Binder Replacements Against L-Rhamnose Mutarotase

The target is L-rhamnose mutarotase from Clostridia.

Target sequence: MRVGFKLKLKNENVQEEYKKRHDQLWPEMLEVLDKAGIKNYSIWNSGQDLFGYYEVEDLDYSDRVQAESEIVAKWNVYMQDLLESRVDDDSNVFPVKEAMDLMFYKK

Starting minibinder sequence: SLVEFNESPEEIERSKEIMREFFKKIIDLPKEEAKKEIRKFKEENKKESEAFQFFLRLVAYFVLLHHKYGVSREAAIRIMKKFGLA

In silico complex, binder last:
């Protein structure tokens, strides 16, 4: 399966820090991504917008592995200061994250 | 995992004790009540340390993730125990 998602940075001033944290991605985080079966993962930035793409054979398994990972949770909380949060979330715990539809694919 | 805090081990442990009690209080509440308690607790403790705020975000994360149908109660407890927050 091919997965696309969109996130939003709090502002354009945090772009460099966002990239820096990913350039220094924790080894434990890389291990979780491997366990989840995630491949060809890339994140792209334009202004405040972030566009993620990855491939996975079993999305439900991948989602469960990530949702139950203490490392992913620690990473997501660590990244909260850079990402725009949902307004309806009382604690600003979850970022604004949108699934995107695949419109074209060429092997 | 390289999130480091300036607080003493004693201050960190005290913050974890407070969070264990808070997690216990809210994990079994209905979603809207848990959200209200999280908002209230954040405001009451907004001047607390960086470590305190980080642990609060972890507790809120898993309680709300549990309600958003991605994580079972048992999984949330298991993970929070790994952080020393359950």
């Amino acid at each position: 399966m091919r997965v696309g998602f969109k996130l939003k940075l709090k502002n354009e001033n945090v772009q460099e820090e966002y990239k820096k944290r990913h350039d220094q991605l924790w080894p434990e985080m890389l291990e979780v991504l491997d366990k989840a079966g995630i491949k060809n993962y890339s994140i792209w930035n334009s202004g405040q917008d972030l566009f993620g793409y990855y491939e996975v054979e079993d999305l439900d398994y991948s989602d469960r592995v990530q949702a139950e990972s203490e490392i992913v949770a620690k990473w997501n909380v660590y990244m909260q200061d850079l990402l725009e949060s949902r307004v309806d979330d009382d604690s600003n715990v979850f970022p604004v994250k949108e699934a995107m539809d695949l419109m074209f694919y060429k092997k | 995992s390289l999130v480091e805090f300036n607080e003493s081990p004693e201050e960190i442990e005290r913050s974890k004790e407070i969070m264990r009690e808070f997690f216990k209080k809210i994990i079994d509440l209905p979603k809207e009540e848990a959200k209200k308690e999280i908002r209230k607790f954040k405001e009451e403790n907004k001047k607390e340390s960086e470590a305190f705020q980080f642990f609060l975000r972890l507790v809120a994360y898993f309680v709300l993730l549990h309600h958003k149908y991605g994580v079972s109660r048992e999984a949330a407890i298991r993970i929070m125990k790994k952080f020393g927050l359950a």

Every structure and outcome here is a computer prediction, and none has been tested by experiment.

Problem 1. The first mutant carries F54Y and Y61H, both in the binder's third helix. F54 rests against target K74, V77 and Y78, while Y61 touches target A73, N76, V77, V93 and F94 and hydrogen-bonds to N76. How does it compare with the start?

Solution. The calculation strongly disfavors it and finds no reliable binding position. Histidine is smaller and more polar than tyrosine and may cover this largely nonpolar patch poorly, though the replacements are not separated here. The start remains the running best.

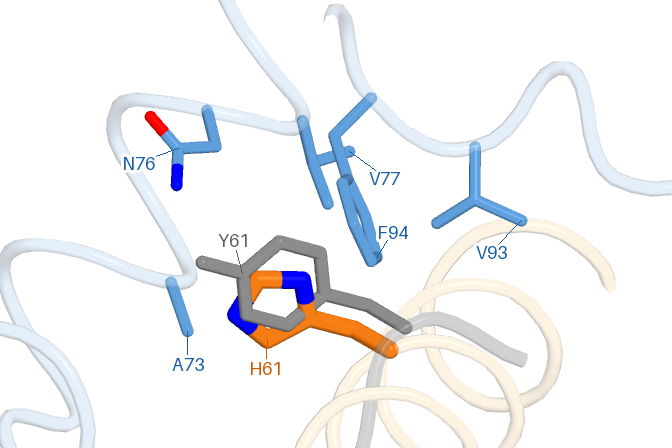
Binder Y61H is shown with target A73, N76, V77, V93 and F94, with the old side chain gray, the new one orange and target residues blue. In every panel, a dashed line is a polar contact in that particular model; a bond that most other predictions lack is treated as absent in the text.

Problem 2. Binder K35, in the second helix, touches target D90, and binder F62, in the third, touches target A73. What follows from K35Q with F62Y?

Solution. The pair is expected to hurt badly, and the binder's placement becomes uncertain. Removing a positive charge near an aspartate could be costly, as could crowding a hydroxyl against the target helix, but neither can be singled out.

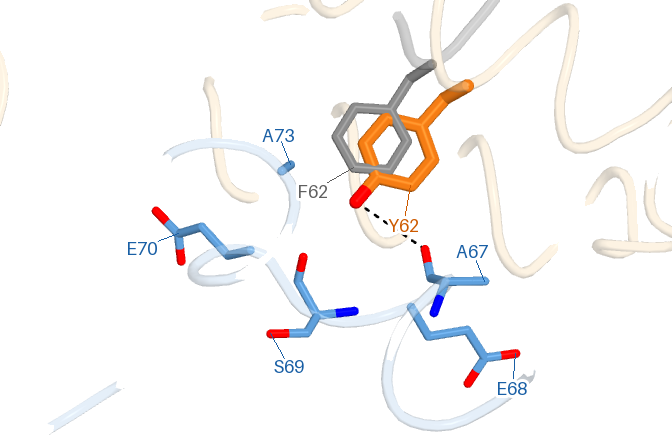
Binder F62Y is shown beside target A67, E68, S69, E70 and A73.

Problem 3. Binder L2, in the opening loop, only grazes target W26, while binder Y61 spans the patch around target N76 and F94. How does L2A with Y61M fare?

Solution. This mutant is disfavored and yields no dependable model of the complex. Methionine is nonpolar but has neither tyrosine's ring nor its hydroxyl, which makes Y61M the likelier cause, although L2A may contribute.

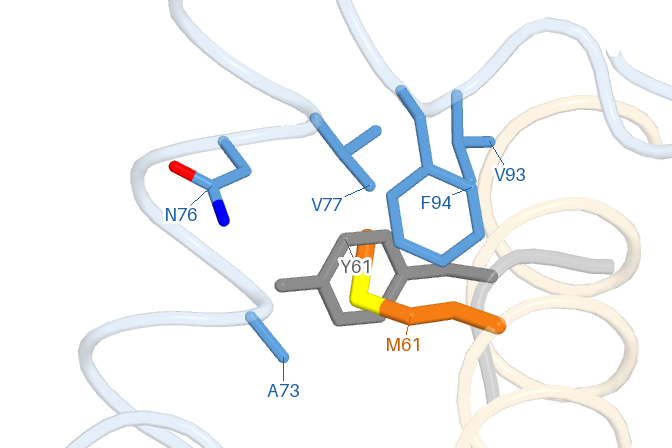
Binder Y61M appears among target A73, N76, V77, V93 and F94.

Problem 4. Binder R39, in the second helix, lies against target D90 and forms a salt bridge with it. What does R39K do?

Solution. It is expected to make little difference and is not kept. K39 has no lasting contact with the target, and binder K35 also lets go of target D90. These contacts apparently add little, perhaps because water competes for the charged groups.

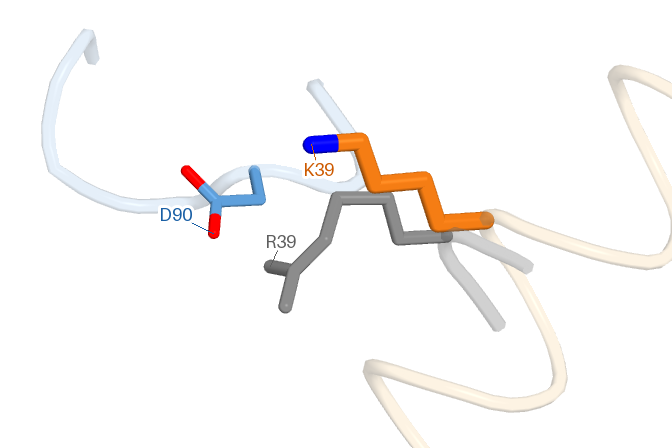
Binder R39K is shown with target D90.

Problem 5. Binder R57, in the third helix, leans on target V77, while binder G70, in the following loop, has no regular partner. What is the effect of R57F with G70Y?

Solution. The calculation disfavors the pair and cannot place the binder with confidence, so no contacts explain the result. A rigid ring may fit poorly where arginine could bend, or the loop may need glycine's flexibility.

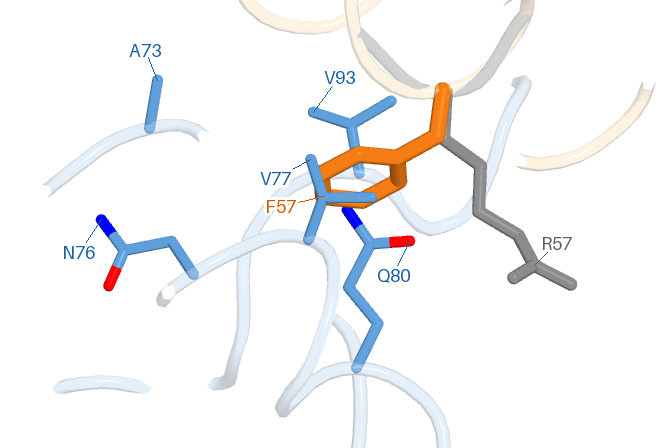
Binder R57F, laid onto the earlier design's pose, is shown with target A73, N76, V77, Q80 and V93.

Problem 6. Binder K68, ending the third helix, touches target F94 near the similarly charged target R86. Binder F83, in the fourth helix, meets target E70 and K74. How does K68R with F83L compare?

Solution. The pair is expected to help greatly and becomes the running best. R68 touches target R86 as well as F94, despite the like charges, and L83 retains target E70 and K74. Binder L58 now reaches target K74, while binder K82 loses its salt bridge to target E70. The smaller leucine may let the helices settle more snugly, but the credit belongs to the two replacements together.

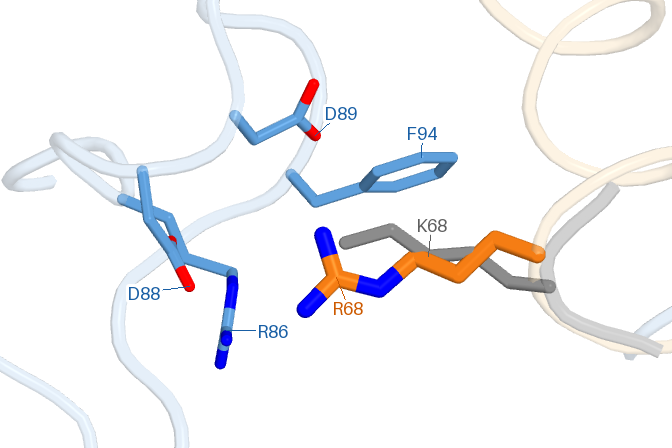
Binder K68R is drawn with target R86, D88, D89 and F94.

Problem 7. Binder K40, in the second helix, makes no sustained contact with the target. What happens when K40E reverses its charge?

Solution. The calculation is indifferent, and K40 stays. E40 also lacks a target partner, which probably explains why its charge matters so little.

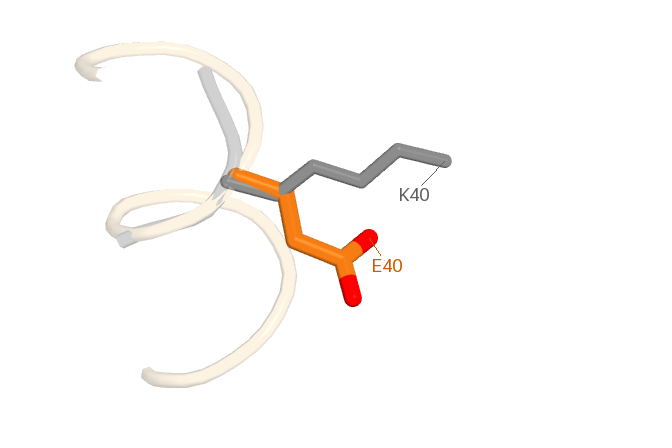
Binder K40E is shown with no target residue close enough to draw.

Problem 8. Binder Y69, in the loop after the third helix, lies against target F94. What comes of removing its side chain with Y69G?

Solution. The calculation strongly favors this mutant, making it the running best. G69 has no persistent target contact, but binder K35 gains a hydrogen bond to the backbone of target D88. The tyrosine may have hindered the overall fit, or glycine may relax the turn. A side chain that touches the target is not necessarily useful.

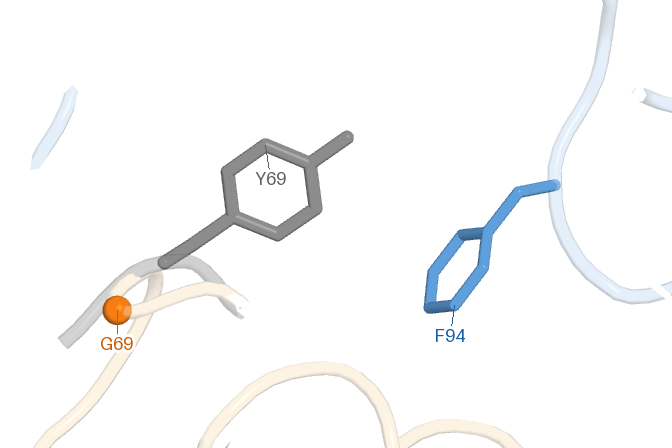
Binder Y69G appears beside target F94.

Problem 9. Binder F54 sits against target K74, V77 and Y78. How does F54D fare?

Solution. It is expected to hurt. D54 merely brushes target V77, binder Y61 loses that valine, and binder R57 loses a salt bridge to target D81. New contacts elsewhere, including binder I38 with target S91, do not compensate. A short, charged side chain is probably a poor substitute for a ring on this nonpolar surface.

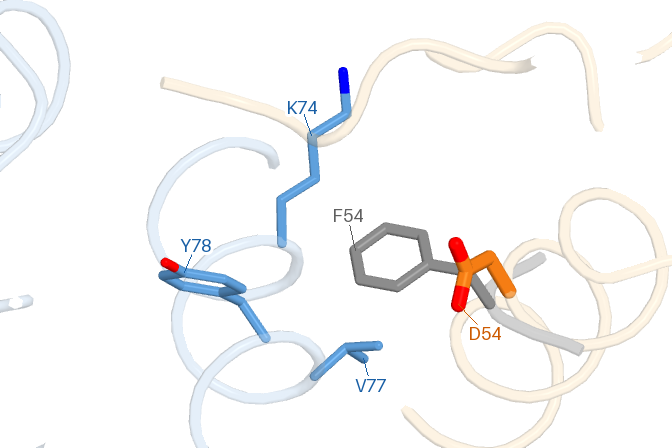
Binder F54D is shown with target K74, V77 and Y78.

Problem 10. Binder L83 nestles against target E70 and K74. What does L83Y do to the running best?

Solution. The replacement is heavily disfavored. Y83 keeps both neighbors and hydrogen-bonds to the backbone of target E70, and binder K42 bonds to the backbone of target S91. However, binder K35, F54 and R57 lose their respective links to target D88, Y78 and D81. A ring at position 83 may shift the whole binder, consistent with the earlier gain when leucine displaced phenylalanine.

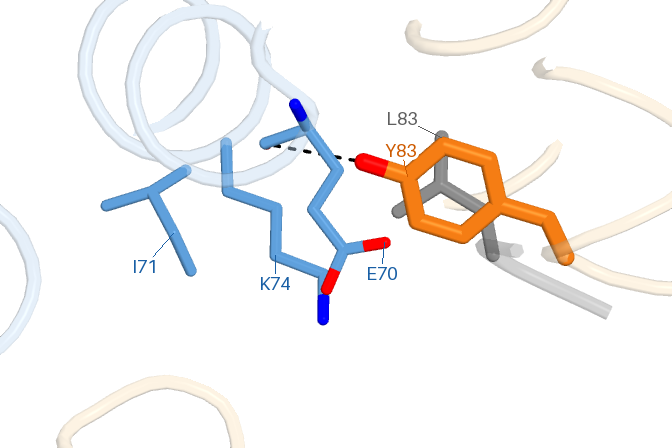
Binder L83Y is drawn beside target E70, I71 and K74.

Problem 11. Binder R68 touches target F94 and holds its positive charge near target R86. What follows from R68I?

Solution. No real change is expected, so R68 is retained. I68 still touches target F94 and removes the like-charge pairing. Binder L64 picks up target V93, among other gains, while binder R57 loses target D81 and V93. Position 68 seems not to require a charge.

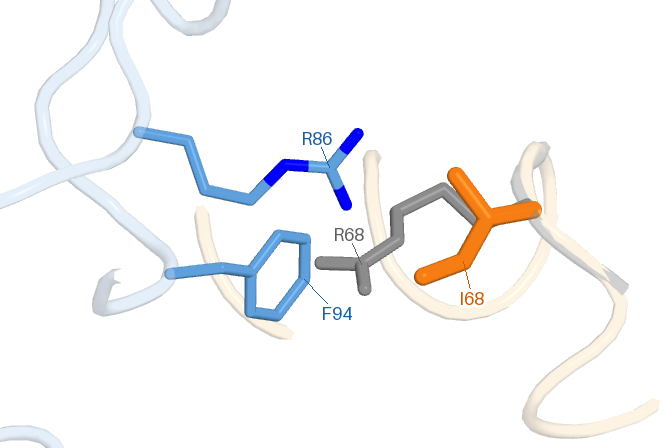
Binder R68I is shown with target R86 and F94.

Problem 12. Binder S1, at the tip of the opening loop, lightly brushes target W26, E28 and K74. How does S1Q compare?

Solution. The calculation has no clear preference, and serine stays. Q1 finds no stable partner, and contacts elsewhere are both gained and lost. The faint contacts of serine in this design were probably contributing little.

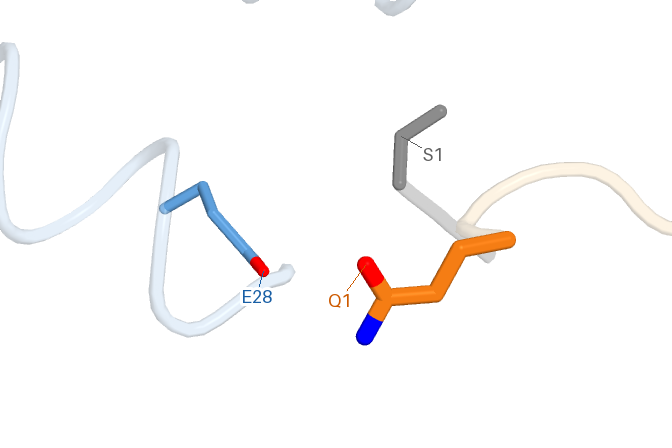
Binder S1Q is shown near target E28, with the old binder laid onto the new pose.

Problem 13. Binder F62 sets its ring against target A73. What is the effect of F62V?

Solution. It is expected to help, and this mutant becomes the running best. V62 has no consistent target contact, but binder V71 reaches target E68 and binder S1 hydrogen-bonds to target K74. Binder L2, K35 and F54 lose their respective links to target W26, D88 and K74. Less bulk may let the binder seat better, which also fits the poor showing of the mutant containing F62Y.

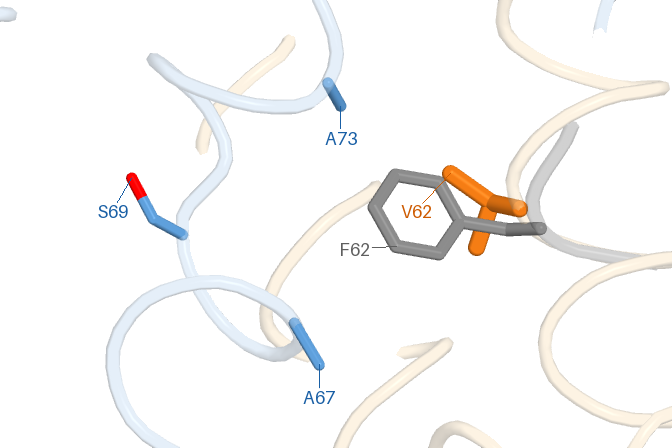
Binder F62V appears with target A67, S69 and A73.

Problem 14. Binder F54 now rests on target V77 and Y78. What does F54Y do on its own?

Solution. It is neither favored nor disfavored, and is not carried forward. Y54 keeps both contacts and adds a hydrogen bond to the backbone of target K74, so the ring seems to be what counts. This points toward Y61H as the trouble in the first mutant, although the surrounding design has since changed.

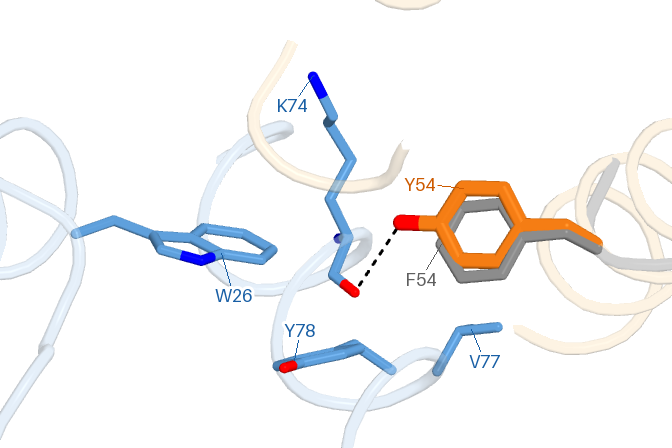
Binder F54Y is drawn with target W26, K74, V77 and Y78.

Problem 15. Binder L58, in the third helix, contacts target A73, K74 and V77. How does L58I fare?

Solution. The expected effect is negligible, and leucine remains. I58 touches only target V77, while binder F54 regains target K74. The neighboring ring may make up for some of what the differently branched side chain gives up.

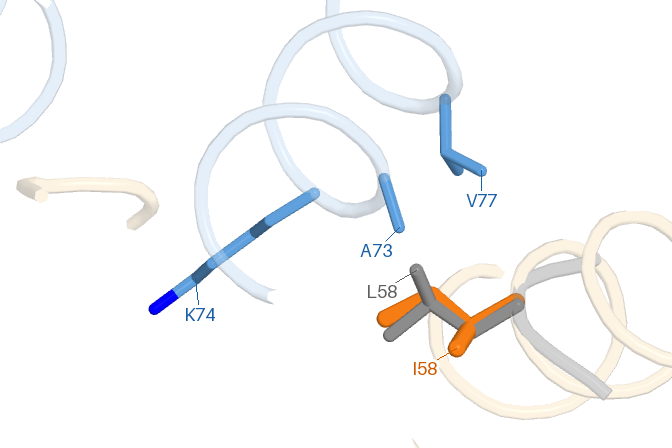
Binder L58I is shown against target A73, K74 and V77.

Problem 16. Binder S1 now touches target W26 and hydrogen-bonds to target E28 and K74. Binder I79, in the fourth helix, lies against target E68 and E70. What happens with S1L and I79K?

Solution. Together they are expected to hurt severely. L1 trades serine's hydrogen bonds for a backbone bond to target W26. K79 touches target E68, S69 and E70 and bonds to the backbone of target A67, yet forms no salt bridge, and binder A75 loses target E68. Either the lost bonds at the chain's tip or the loss of isoleucine's compact nonpolar shape could be responsible.

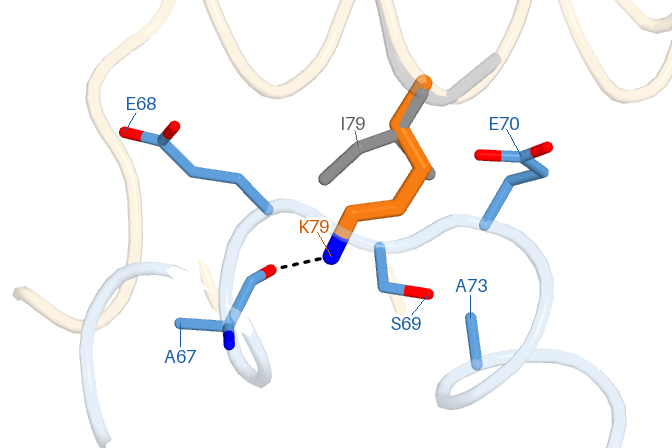
Binder I79K appears beside target A67, E68, S69, E70 and A73.

Problem 17. Binder L64, in the third helix, touches target F94. What does L64F change?

Solution. The calculation rates the two about equally, so L64 stays. F64 reaches target S91 and V93 as well as F94. The contacts do not explain why this wider coverage brings no gain.

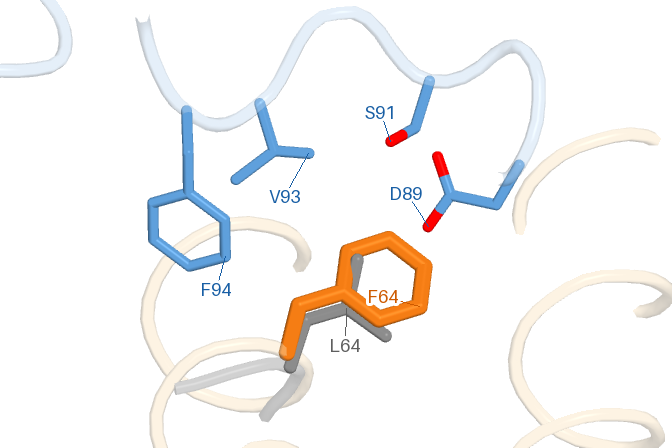
Binder L64F is drawn with target D89, S91, V93 and F94.

Problem 18. Binder K35 just skims target D88, and binder R57 lies across target V77 and V93. How does K35E with R57K compare?

Solution. The pair is expected to be roughly neutral and is not adopted. E35 sits near the like charges of target D89 and D90, and K57 retains only target V77. Both positions appear tolerant, though opposing effects could be cancelling.

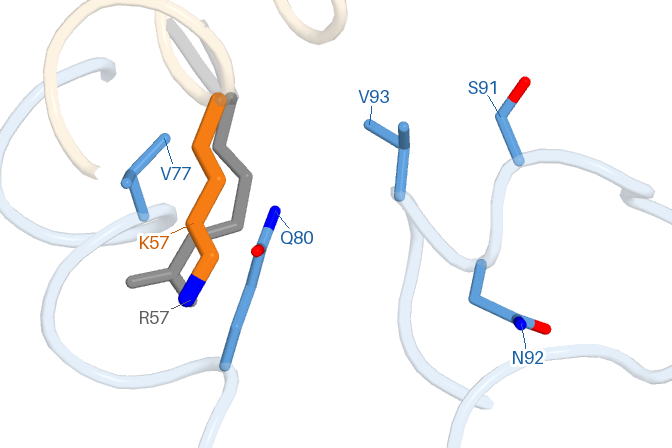
Binder R57K is shown with target V77, Q80, S91, N92 and V93.

The best design overall is the mutant from Problem 13, carrying F62V, K68R, Y69G and F83L. The calculation strongly favors it over the start and models its interface with confidence.

Final sequence: SLVEFNESPEEIERSKEIMREFFKKIIDLPKEEAKKEIRKFKEENKKESEAFQFFLRLVAYVVLLHHRGGVSREAAIRIMKKLGLA

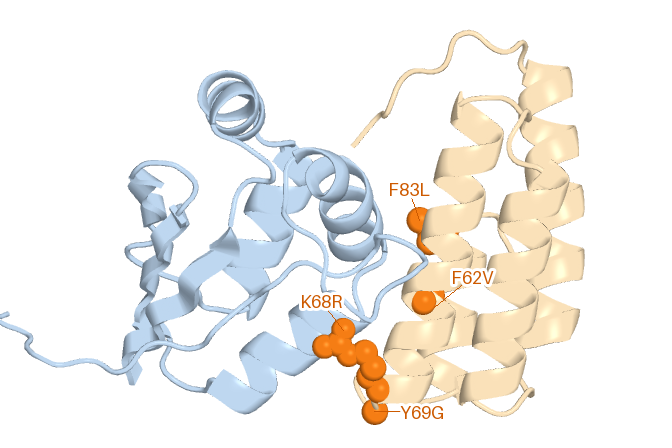
The whole final complex is shown with the target pale blue, the binder pale orange and the side chains that differ from the start as orange spheres.

Against this target, the predictions favor a binder whose third helix lays aromatic and nonpolar side chains across target A73, V77, Y78, V93 and F94. On the binder, that means phenylalanine or tyrosine at 54, leucine or isoleucine at 58, and probably tyrosine at 61, where it also hydrogen-bonds to target N76. Around this core they favor less bulk: valine at 62, glycine at 69 and leucine at 83. Binder I79 and G70 seem worth keeping, though each was replaced only as part of a pair.

The predictions tolerate some variety at binder positions 35, 39, 40, 64 and 68, and show little reward for an extra hydrogen bond or salt bridge alone. They disfavor aspartate at 54 and the aromatic rings tried at 62, 69 and 83, even where those rings touch the target.